DNA-binding MarR family transcriptional regulator, from *Martelella*: MRKTPIKAQPDDNLMELAESLRRAVGGFVRKTRAEAGTPSSARNETLALLEYCGPMTTTDLARHRGVKHQSMRLVIAELEKEALVTRSPSPGDGRSQLNMISATGCKILEQSRSARSAWIAGALACQLNHREQQVLSEAAALLERLTQS
Starting antibody Fv, heavy chain (H:) and light chain (L:), each numbered sequentially: VH: DVQLQESGPSLVKPSQTLSLTCSVTGDSIRLGQWSWIRKFPGNRLEYMGFVLYGEDAYYNPSLKSRISITRDTSKNQYYLDLNSVTTEDTATYYCANINRPYWGQGTLVTVSA VL: DIVLTQSPATLSVTPGNSVSLSCRASQSIEELLHWYQQKSHESPRLLIKYAVILASGIPSRFSGSGSGTDFTLSINSVETEDFGMYFCQQAKDLPYTFGGGTKLEIK

Co-folded model of the target and the binder:
């Protein structure tokens, strides 16, 4: 009892690990984006959502991103002007259109991913020894397992 | 892991409605492109349509008003109804989310008297 | 609708040799082409996305090239598990469309 939590609670060591992991992963993601010159933006979030979910109306994009429809419409207009998004008529009533990621939009997403990976590889090579790199490789495999279950 | 499973009749008579269910486990159908795709004898694939985020769906114009794709998020299932079938609708029907991608195993539906 | 034409319809090859499969689009689809493998009694399996990007878990002997209207799937040193059907799929316009397929079989 005195060292074992009652019932469905995670033990204190697991809660400490969970908090540490949440902070470390979040900080790492922010650092990587800043150093690689690929910060999160309404534009890149919208492109990523269209790539992941396929064609979406502006209303559905706004609802998913938690923004006002007018804000989402402006982002879409900018993306369309840059040829990063194309539009197709919705088959329902013709009032709304489906937004689709373009080939150029896909390339921009891939370039951002590659830039982040290149920065990470440089940081690992410069800041960690081979043993630490191996530990991190094992940790990445564990994190991937957790996100896939 | 994510699994998609088709269920429904394997034999349907001409002029009837073909009704199929896709049961999804391991992911929510609330977001994403949850679609139906069919493969005819002779290996021709046809993208039939997908549910939209609301209650609407996109339908391939080739199916005109014969098709309906709906969903029930509380059961995490989505559905295909294809009206007025003919022998030309004989095919293996897949539920799929091709953006992930996820595919069901497919179910053969034969339209025959 | 955008028509995708695959050739050849059938390719017979001895394991260890390399092959190339062709997909031609009726209009430019830029790089918005995907390649699938489908073995008998299995679901389609994504091999290549956006014409050139290897999908997760796919062996490096698979590669894709092309842009616009002409696309190629290459398999370097074919292995016995590679035999089956191969389809291209365009993601430029709705409705999405598929090619008629190329059957890769043992010689």
């Amino acid at each position: 009892m005195r060292k074992t939590p009652i019932k469905a609670q995670p033990d204190d060591n697991l809660m400490e690990l969970a908090e540490s992991l949440r902070r470390a992963v979040g900080g790492f993601v922010r650092k990587t984006r800043a150093e690689a010159g690929t910060p999160s933006s309404a534009r890149n979030e919208t492109l990523a959502l269209l790539e992941y979910c396929g064609p979406m109306t502006t209303t559905d994009l706004a609802r998913h991103r938690g923004v006002k429809h007018q804000s989402m419409r402006l982002v879409i207009a900018e993306l369309e002007k840059e040829a990063l998004v194309t539009r197709s008529p919705s088959p329902g009533d013709g009032r709304s259109q489906l937004n689709m990621i373009s080939a150029t939009g896909c390339k921009i997403l891939e370039q951002s991913r590659s830039a982040r990976s290149a920065w990470i590889a440089g940081a690992l090579a410069c800041q960690l020894n081979h043993r630490e790199q191996q530990v991190l490789s094992e940790a990445a495999a564990l994190l991937e397992r957790l996100t896939q279950s | 892991d994510v699994q998609l499973q088709e269920s429904g009749p394997s034999l349907v008579k001409p002029s009837q409605t073909l009704s199929l269910t896709c049961s999804v486990t391991g992911d929510s159908i609330r977001l994403g492109q949850w679609s139906w795709i069919r493969k005819f004898p002779g290996n021709r694939l046809e993208y039939m349509g997908f549910v939209l985020y609301g209650e609407d769906a996109y339908y391939n114009p080739s199916l005109k008003s014969r098709i309906s794709i709906t969903r029930d998020t509380s059961k995490n299932q989505y559905y295909l109804d294809l009206n007025s079938v003919t022998t030309e609708d004989t095919a293996t029907y897949y539920c799929a989310n091709i953006n992930r991608p996820y595919w069901g195993q497919g179910t053969l539906v034969t339209v025959s008297a | 609708d955008i028509v995708l034409t695959q050739s050849p319809a059938t390719l017979s090859v001895t394991p260890g040799n390399s092959v190339s499969l062709s997909c031609r689009a009726s209009q430019s689809i830029e790089e918005l082409l995907h390649w699938y493998q489908q073995k008998s009694h299995e679901s389609p399996r994504l091999l290549i996305k956006y014409a050139v990007i290897l999908a997760s878990g796919i062996p490096s002997r698979f590669s894709g090239s092309g842009s616009g209207t002409d696309f190629t799937l290459s398999i370097n040193s074919v292995e016995t598990e590679d035999f089956g059907m191969y389809f291209c799929q365009q993601a430029k316009d709705l409705p999405y469309t598929f090619g008629g397929g190329t059957k890769l079989e043992i010689k």
Every structure and every effect on binding described here was computed from models, and none has been tested at the bench.

The first variant was H:p.Leu31Tyr/H:p.Gln33Lys/L:p.Ala91Ile. In the starting design, H:Leu31 lay against target Cys53 and His64, H:Gln33 paired backbone to backbone with target Cys53, and L:Ala91 only grazed target Met100. The trio was predicted to be strongly damaging, so the starting design remained the incumbent. The model found no trustworthy placement for the new side chains, so contacts could not explain the drop.

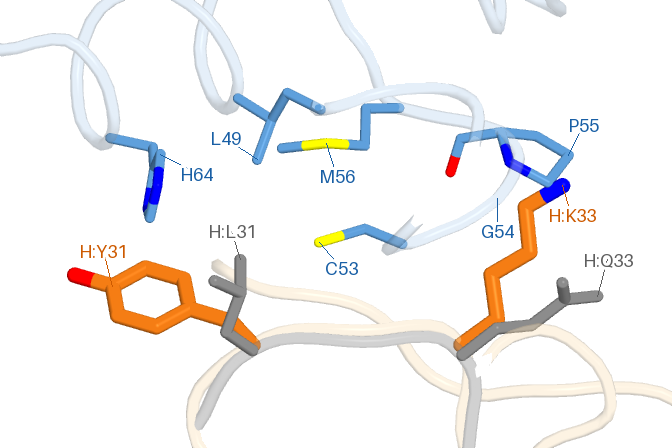
H:p.Leu31Tyr and H:p.Gln33Lys laid onto the earlier design's pose, near target Cys53, Gly54 and His64; old side chains are gray, new ones orange and target residues blue. These views use one predicted model apiece and draw its polar contacts as dashes; the text counts only contacts that most of the models share.

Next came H:p.Gly32Ala/H:p.Tyr53Phe. H:Gly32 made slight contact with target Cys53, while H:Tyr53 rested on target Asp60 and Arg63. The pair was predicted to be tolerated, with no real change from the incumbent, which stayed in place. H:Phe53 kept both neighbors, suggesting that the tyrosine's hydroxyl contributed little. H:Ala32 had no steady contact.

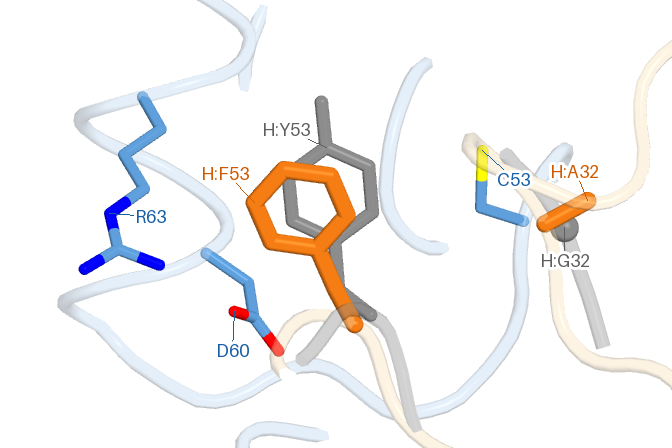
H:p.Tyr53Phe and H:p.Gly32Ala, with target Cys53, Asp60 and Arg63.

H:p.Gln33Asn/H:p.Asn99Ala changed two residues facing the same stretch of target. Besides H:Gln33's backbone pairing with target Cys53, the H:Asn99 side chain hydrogen-bonded to the backbone of target Glu51. This variant was predicted to bind better and became the incumbent, carrying both mutations forward. H:Asn33 kept the backbone pairing, settled against target Gly54 and added a side-chain hydrogen bond to the backbone of target Pro55. H:Ala99 gave up its bond and only brushed target residues 51 to 54. The shorter amide at 33 may have suited this polar backbone, though the two mutations were never separated.

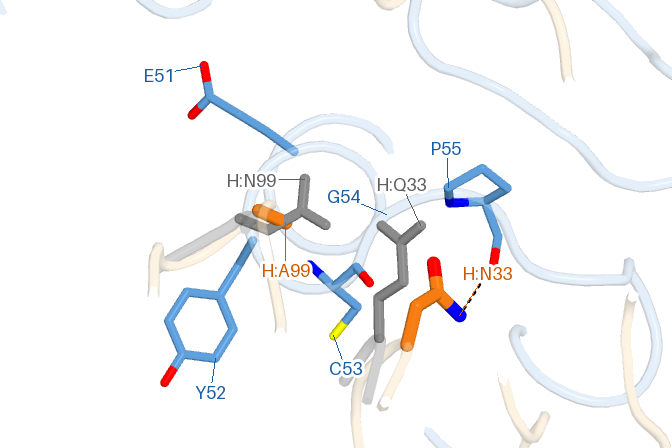
H:p.Gln33Asn and H:p.Asn99Ala, with target Glu51 through Pro55.

In H:p.Tyr58Phe/L:p.Leu94Gly, the original H:Tyr58 leaned on target Pro91 and Leu98, and L:Leu94 on target Pro55 and Met100. The modelled interaction became much weaker, and the incumbent held. H:Phe58 still touched target Pro91, but L:Gly94 lost both of its predecessor's partners and the whole pose shifted. Glycine has no side chain to fill a greasy contact, which may have contributed.

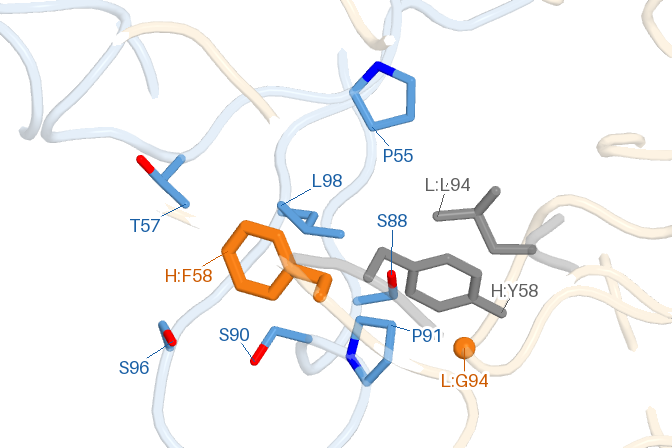
H:p.Tyr58Phe and L:p.Leu94Gly, with target Pro55, Pro91 and Leu98.

H:p.Asp27Ser/H:p.Phe50Tyr/H:p.Arg100Val followed. H:Asp27 merely grazed target Tyr52, H:Phe50 had light contact with target Pro55 and Leu98, and H:Arg100 lay on target Tyr52 while its side chain hydrogen-bonded to that residue's backbone. The trio was computed to be unfavorable, leaving the incumbent unchanged. H:Tyr50 gained a side-chain hydrogen bond to the backbone of target Pro55, but H:Asn33 lost its own bond there. H:Val100 still met target Tyr52, yet valine cannot replace arginine's hydrogen bond, a possible part of the loss.

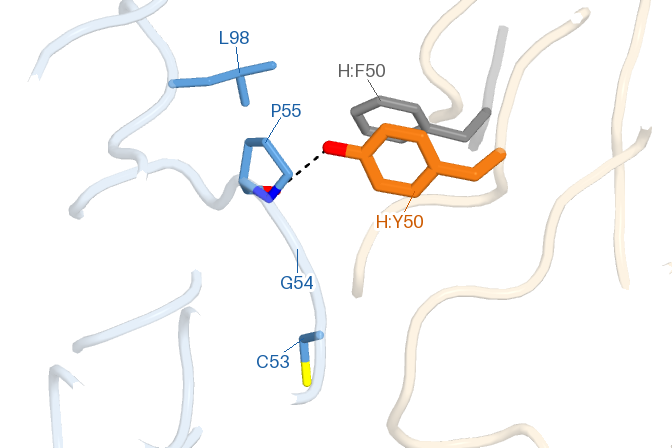
H:p.Phe50Tyr, with target Cys53, Gly54, Pro55 and Leu98.

H:p.Tyr58Phe returned in H:p.Tyr58Phe/L:p.Leu32Asn, this time beside a change to L:Leu32, which sat against target Ala103. Predicted binding was essentially unchanged, and the incumbent was kept. H:Phe58 retained target Pro91 but not Leu98. L:Asn32 exchanged its greasy contact for a side-chain hydrogen bond to the backbone of target Ala103, perhaps a fair trade.

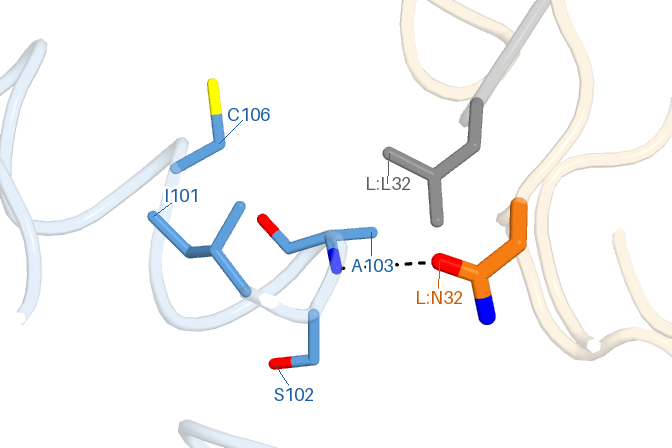
L:p.Leu32Asn, with target Ile101, Ser102, Ala103 and Cys106.

L:p.Glu30Arg/L:p.Lys92Arg altered a residue resting on target Ala103 and another just grazing target Met100. The pair was predicted to diminish binding severely, so neither mutation was carried forward. The pose moved: L:Arg30 barely reached target Thr86, L:Arg92 made only slight contacts, and H:Asn33 lost its pairing with target Cys53. L:Arg30 also placed positive charge beside L:Glu31, whose target partner, Lys107, is positive too; repulsion is a possible factor.

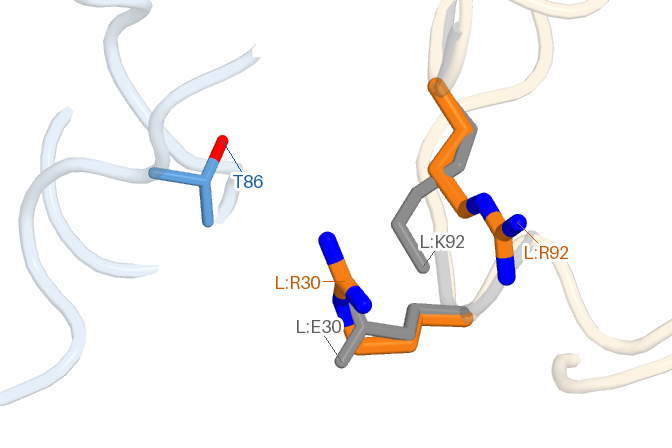
L:p.Glu30Arg and L:p.Lys92Arg, with the old binder laid onto the new pose, near target Thr86.

H:p.Asn33Thr/H:p.Arg100Phe replaced two hydrogen-bonding residues: H:Asn33, with its links to target Cys53 and Pro55, and H:Arg100, bonded to the backbone of target Tyr52. The variant was predicted to be highly damaging, and the incumbent stood. No reliable pose emerged, so the new contacts are unknown. Phenylalanine's inability to replace arginine's side-chain hydrogen bond may have mattered.

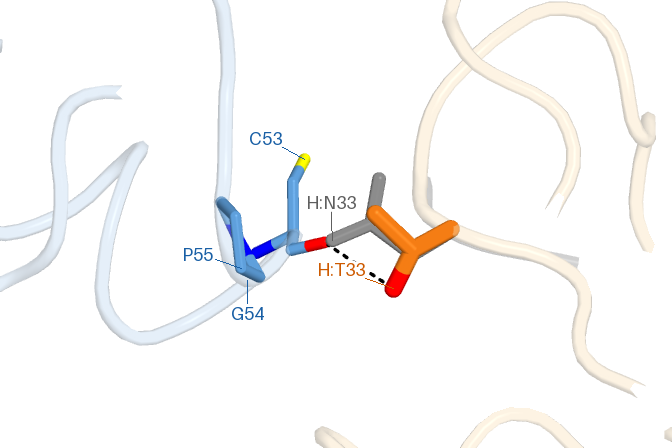
H:p.Asn33Thr, with target Cys53, Gly54 and Pro55.

H:p.Asn33Leu/H:p.Tyr58Trp/H:p.Tyr59Gln again touched H:Asn33, along with H:Tyr58 on target Pro91 and Leu98 and H:Tyr59, which skimmed target Pro91. It was predicted to bind far worse than the incumbent, which remained. H:Leu33 kept only a greasy contact with target Pro55, H:Trp58 touched target Pro91 alone, and H:Gln59 found no steady partner. The pose shifted, and L:Glu31 lost its salt bridge with target Lys107. Leucine's side chain cannot hydrogen-bond, a likely handicap at this polar spot.

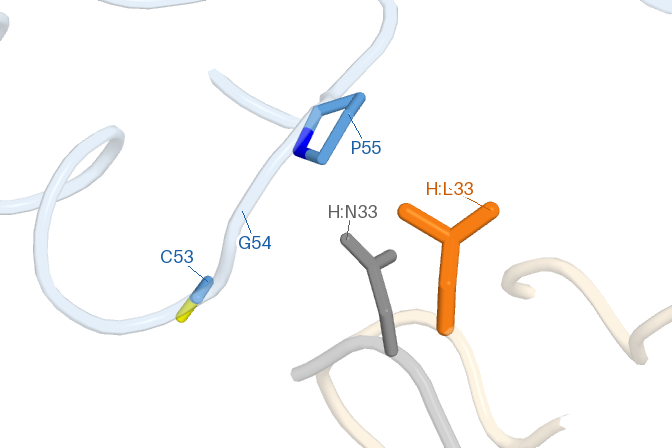
H:p.Asn33Leu, with target Cys53, Gly54 and Pro55.

H:p.Leu52Tyr/L:p.Glu31Trp/L:p.Leu32Ser involved H:Leu52, which covered target Leu98; L:Glu31, salt-bridged to target Lys107; and L:Leu32, on target Ala103. The modelled interaction got weaker, and the incumbent kept its place. H:Tyr52 still covered target Leu98, L:Trp31 moved onto target Ala103, and L:Ser32 made only marginal contact. Losing the negative charge opposite target Lys107 offers a plausible reason.

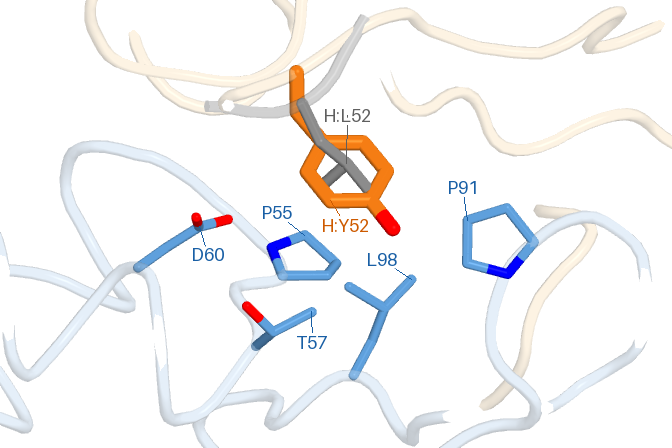
H:p.Leu52Tyr, with target Pro55, Asp60, Pro91 and Leu98.

With H:p.Leu52Gln/H:p.Arg100Val, the residues at stake were H:Leu52 on target Leu98 and H:Arg100 at target Tyr52. The pair was computed to be very unfavorable, and the incumbent did not change. Its pose could not be trusted. Placing a polar glutamine opposite a greasy leucine may have been costly, but H:p.Arg100Val could equally have contributed.

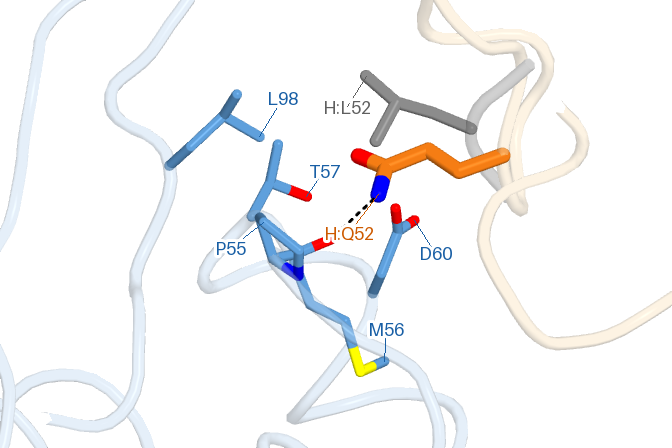
H:p.Leu52Gln, with target Pro55, Thr57, Asp60 and Leu98.

H:p.Leu31Thr/L:p.Leu94Met tested two greasy contacts, H:Leu31 on target Cys53 and His64 and L:Leu94 on target Pro55 and Met100. The variant was predicted to bind worse, so both leucines stayed in the incumbent. H:Thr31 kept only target His64, and L:Met94 only target Met100. Reduced hydrophobic contact is a reasonable explanation, even though H:Arg100 gained a hydrogen bond to target Tyr52.

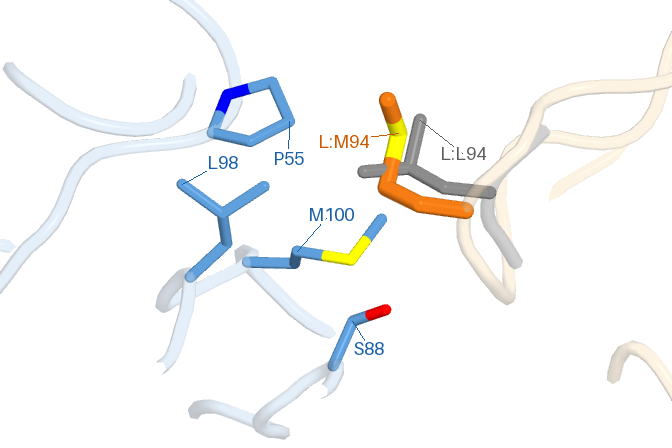
L:p.Leu94Met, with target Pro55, Ser88, Leu98 and Met100.

H:p.Asn33Trp/L:p.Glu31Tyr combined a large aromatic replacement for H:Asn33, the residue bonded to target Cys53 and Pro55, with removal of the acid facing target Lys107. It was predicted to be severely damaging, and the incumbent survived intact. The model again gave no dependable pose. Tyrosine's lack of the negative charge needed to salt-bridge target Lys107 may have played a part.

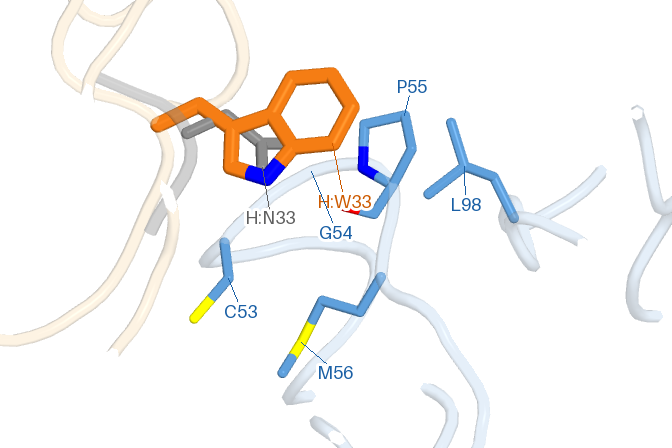
H:p.Asn33Trp, with target Cys53, Gly54, Pro55 and Leu98.

H:p.Tyr53Glu/L:p.Leu32Ala/L:p.Asp93Glu changed H:Tyr53 on target Asp60 and Arg63, L:Leu32 on target Ala103, and L:Asp93, which barely met target Met100. Together they were predicted to boost binding, and all three joined the incumbent. H:Glu53 formed a salt bridge with target Arg63 and a hydrogen bond to target His64, despite sitting near the like-charged target Asp60. L:Ala32 and L:Glu93 made only slight contacts. The new charge pairing is the likeliest reason, though no variant isolated it.

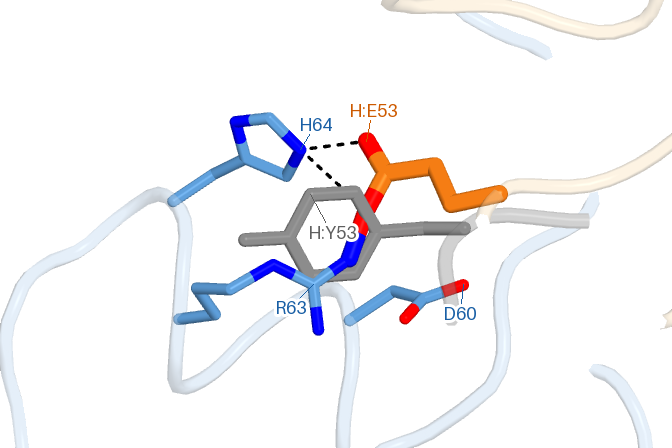
H:p.Tyr53Glu, with target Asp60, Arg63 and His64.

L:p.Val52Asp/L:p.Ile53Met/L:p.Tyr96Phe began with L:Val52 out of steady contact, L:Ile53 on target Glu110 and L:Tyr96 on target Met100. The trio was predicted to be neutral, and the incumbent was retained. L:Asp52 gained a salt bridge with target Lys107, L:Met53 spread across target Cys106, Lys107 and Glu110, and L:Phe96 reached target Pro55 as well as Met100. Why these added contacts brought no predicted gain is unclear.

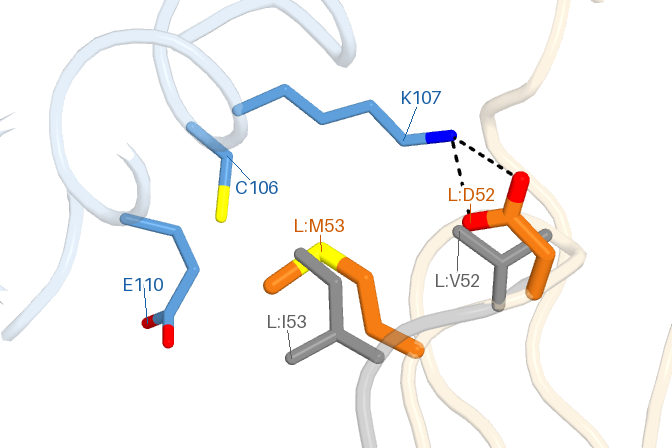
L:p.Ile53Met and L:p.Val52Asp, with target Cys106, Lys107 and Glu110.

The overall best was therefore the incumbent carrying H:p.Gln33Asn/H:p.Tyr53Glu/H:p.Asn99Ala/L:p.Leu32Ala/L:p.Asp93Glu. It was predicted to bind far better than the starting design, with moderate confidence in its modelled interface: VH: DVQLQESGPSLVKPSQTLSLTCSVTGDSIRLGNWSWIRKFPGNRLEYMGFVLEGEDAYYNPSLKSRISITRDTSKNQYYLDLNSVTTEDTATYYCANIARPYWGQGTLVTVSA VL: DIVLTQSPATLSVTPGNSVSLSCRASQSIEEALHWYQQKSHESPRLLIKYAVILASGIPSRFSGSGSGTDFTLSINSVETEDFGMYFCQQAKELPYTFGGGTKLEIK

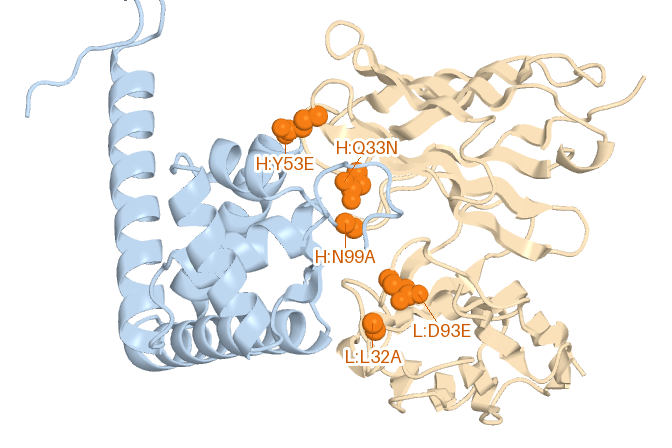
The whole final complex, with the target pale blue, the binder pale orange and the side chains that differ from the start shown as orange spheres.

For this target, the predictions favored a heavy chain that met target residues 52 to 55 with both polar and greasy groups. Asparagine was the best choice seen at H:33; lysine, threonine, leucine and tryptophan all appeared in much weaker variants, although always with other mutations. Arginine at H:100 was worth keeping for its hydrogen bond to target Tyr52, since valine and phenylalanine appeared only in losing combinations. Leucine suited H:31 and H:52, where no replacement tried was part of a gain.

At H:53, an acid facing target Arg63 and His64 looked better than an aromatic ring, with the caveat that it arrived alongside two light-chain changes. On the light chain, the predictions favored keeping glutamate at L:31 for target Lys107 and leucine at L:94 for target Pro55 and Met100. Arginine at L:30 is best avoided, though it was tried only with a second mutation.

Other positions looked more forgiving. H:58 accepted phenylalanine in one neutral pair, and L:32 accepted asparagine in that same pair and alanine in the winning trio. Methionine at L:53 and phenylalanine at L:96 were tolerated together. The broader lesson is to protect the polar contacts around target residues 52 to 55, match charge at target Arg63 and Lys107, and not assume that an extra contact means a predicted gain.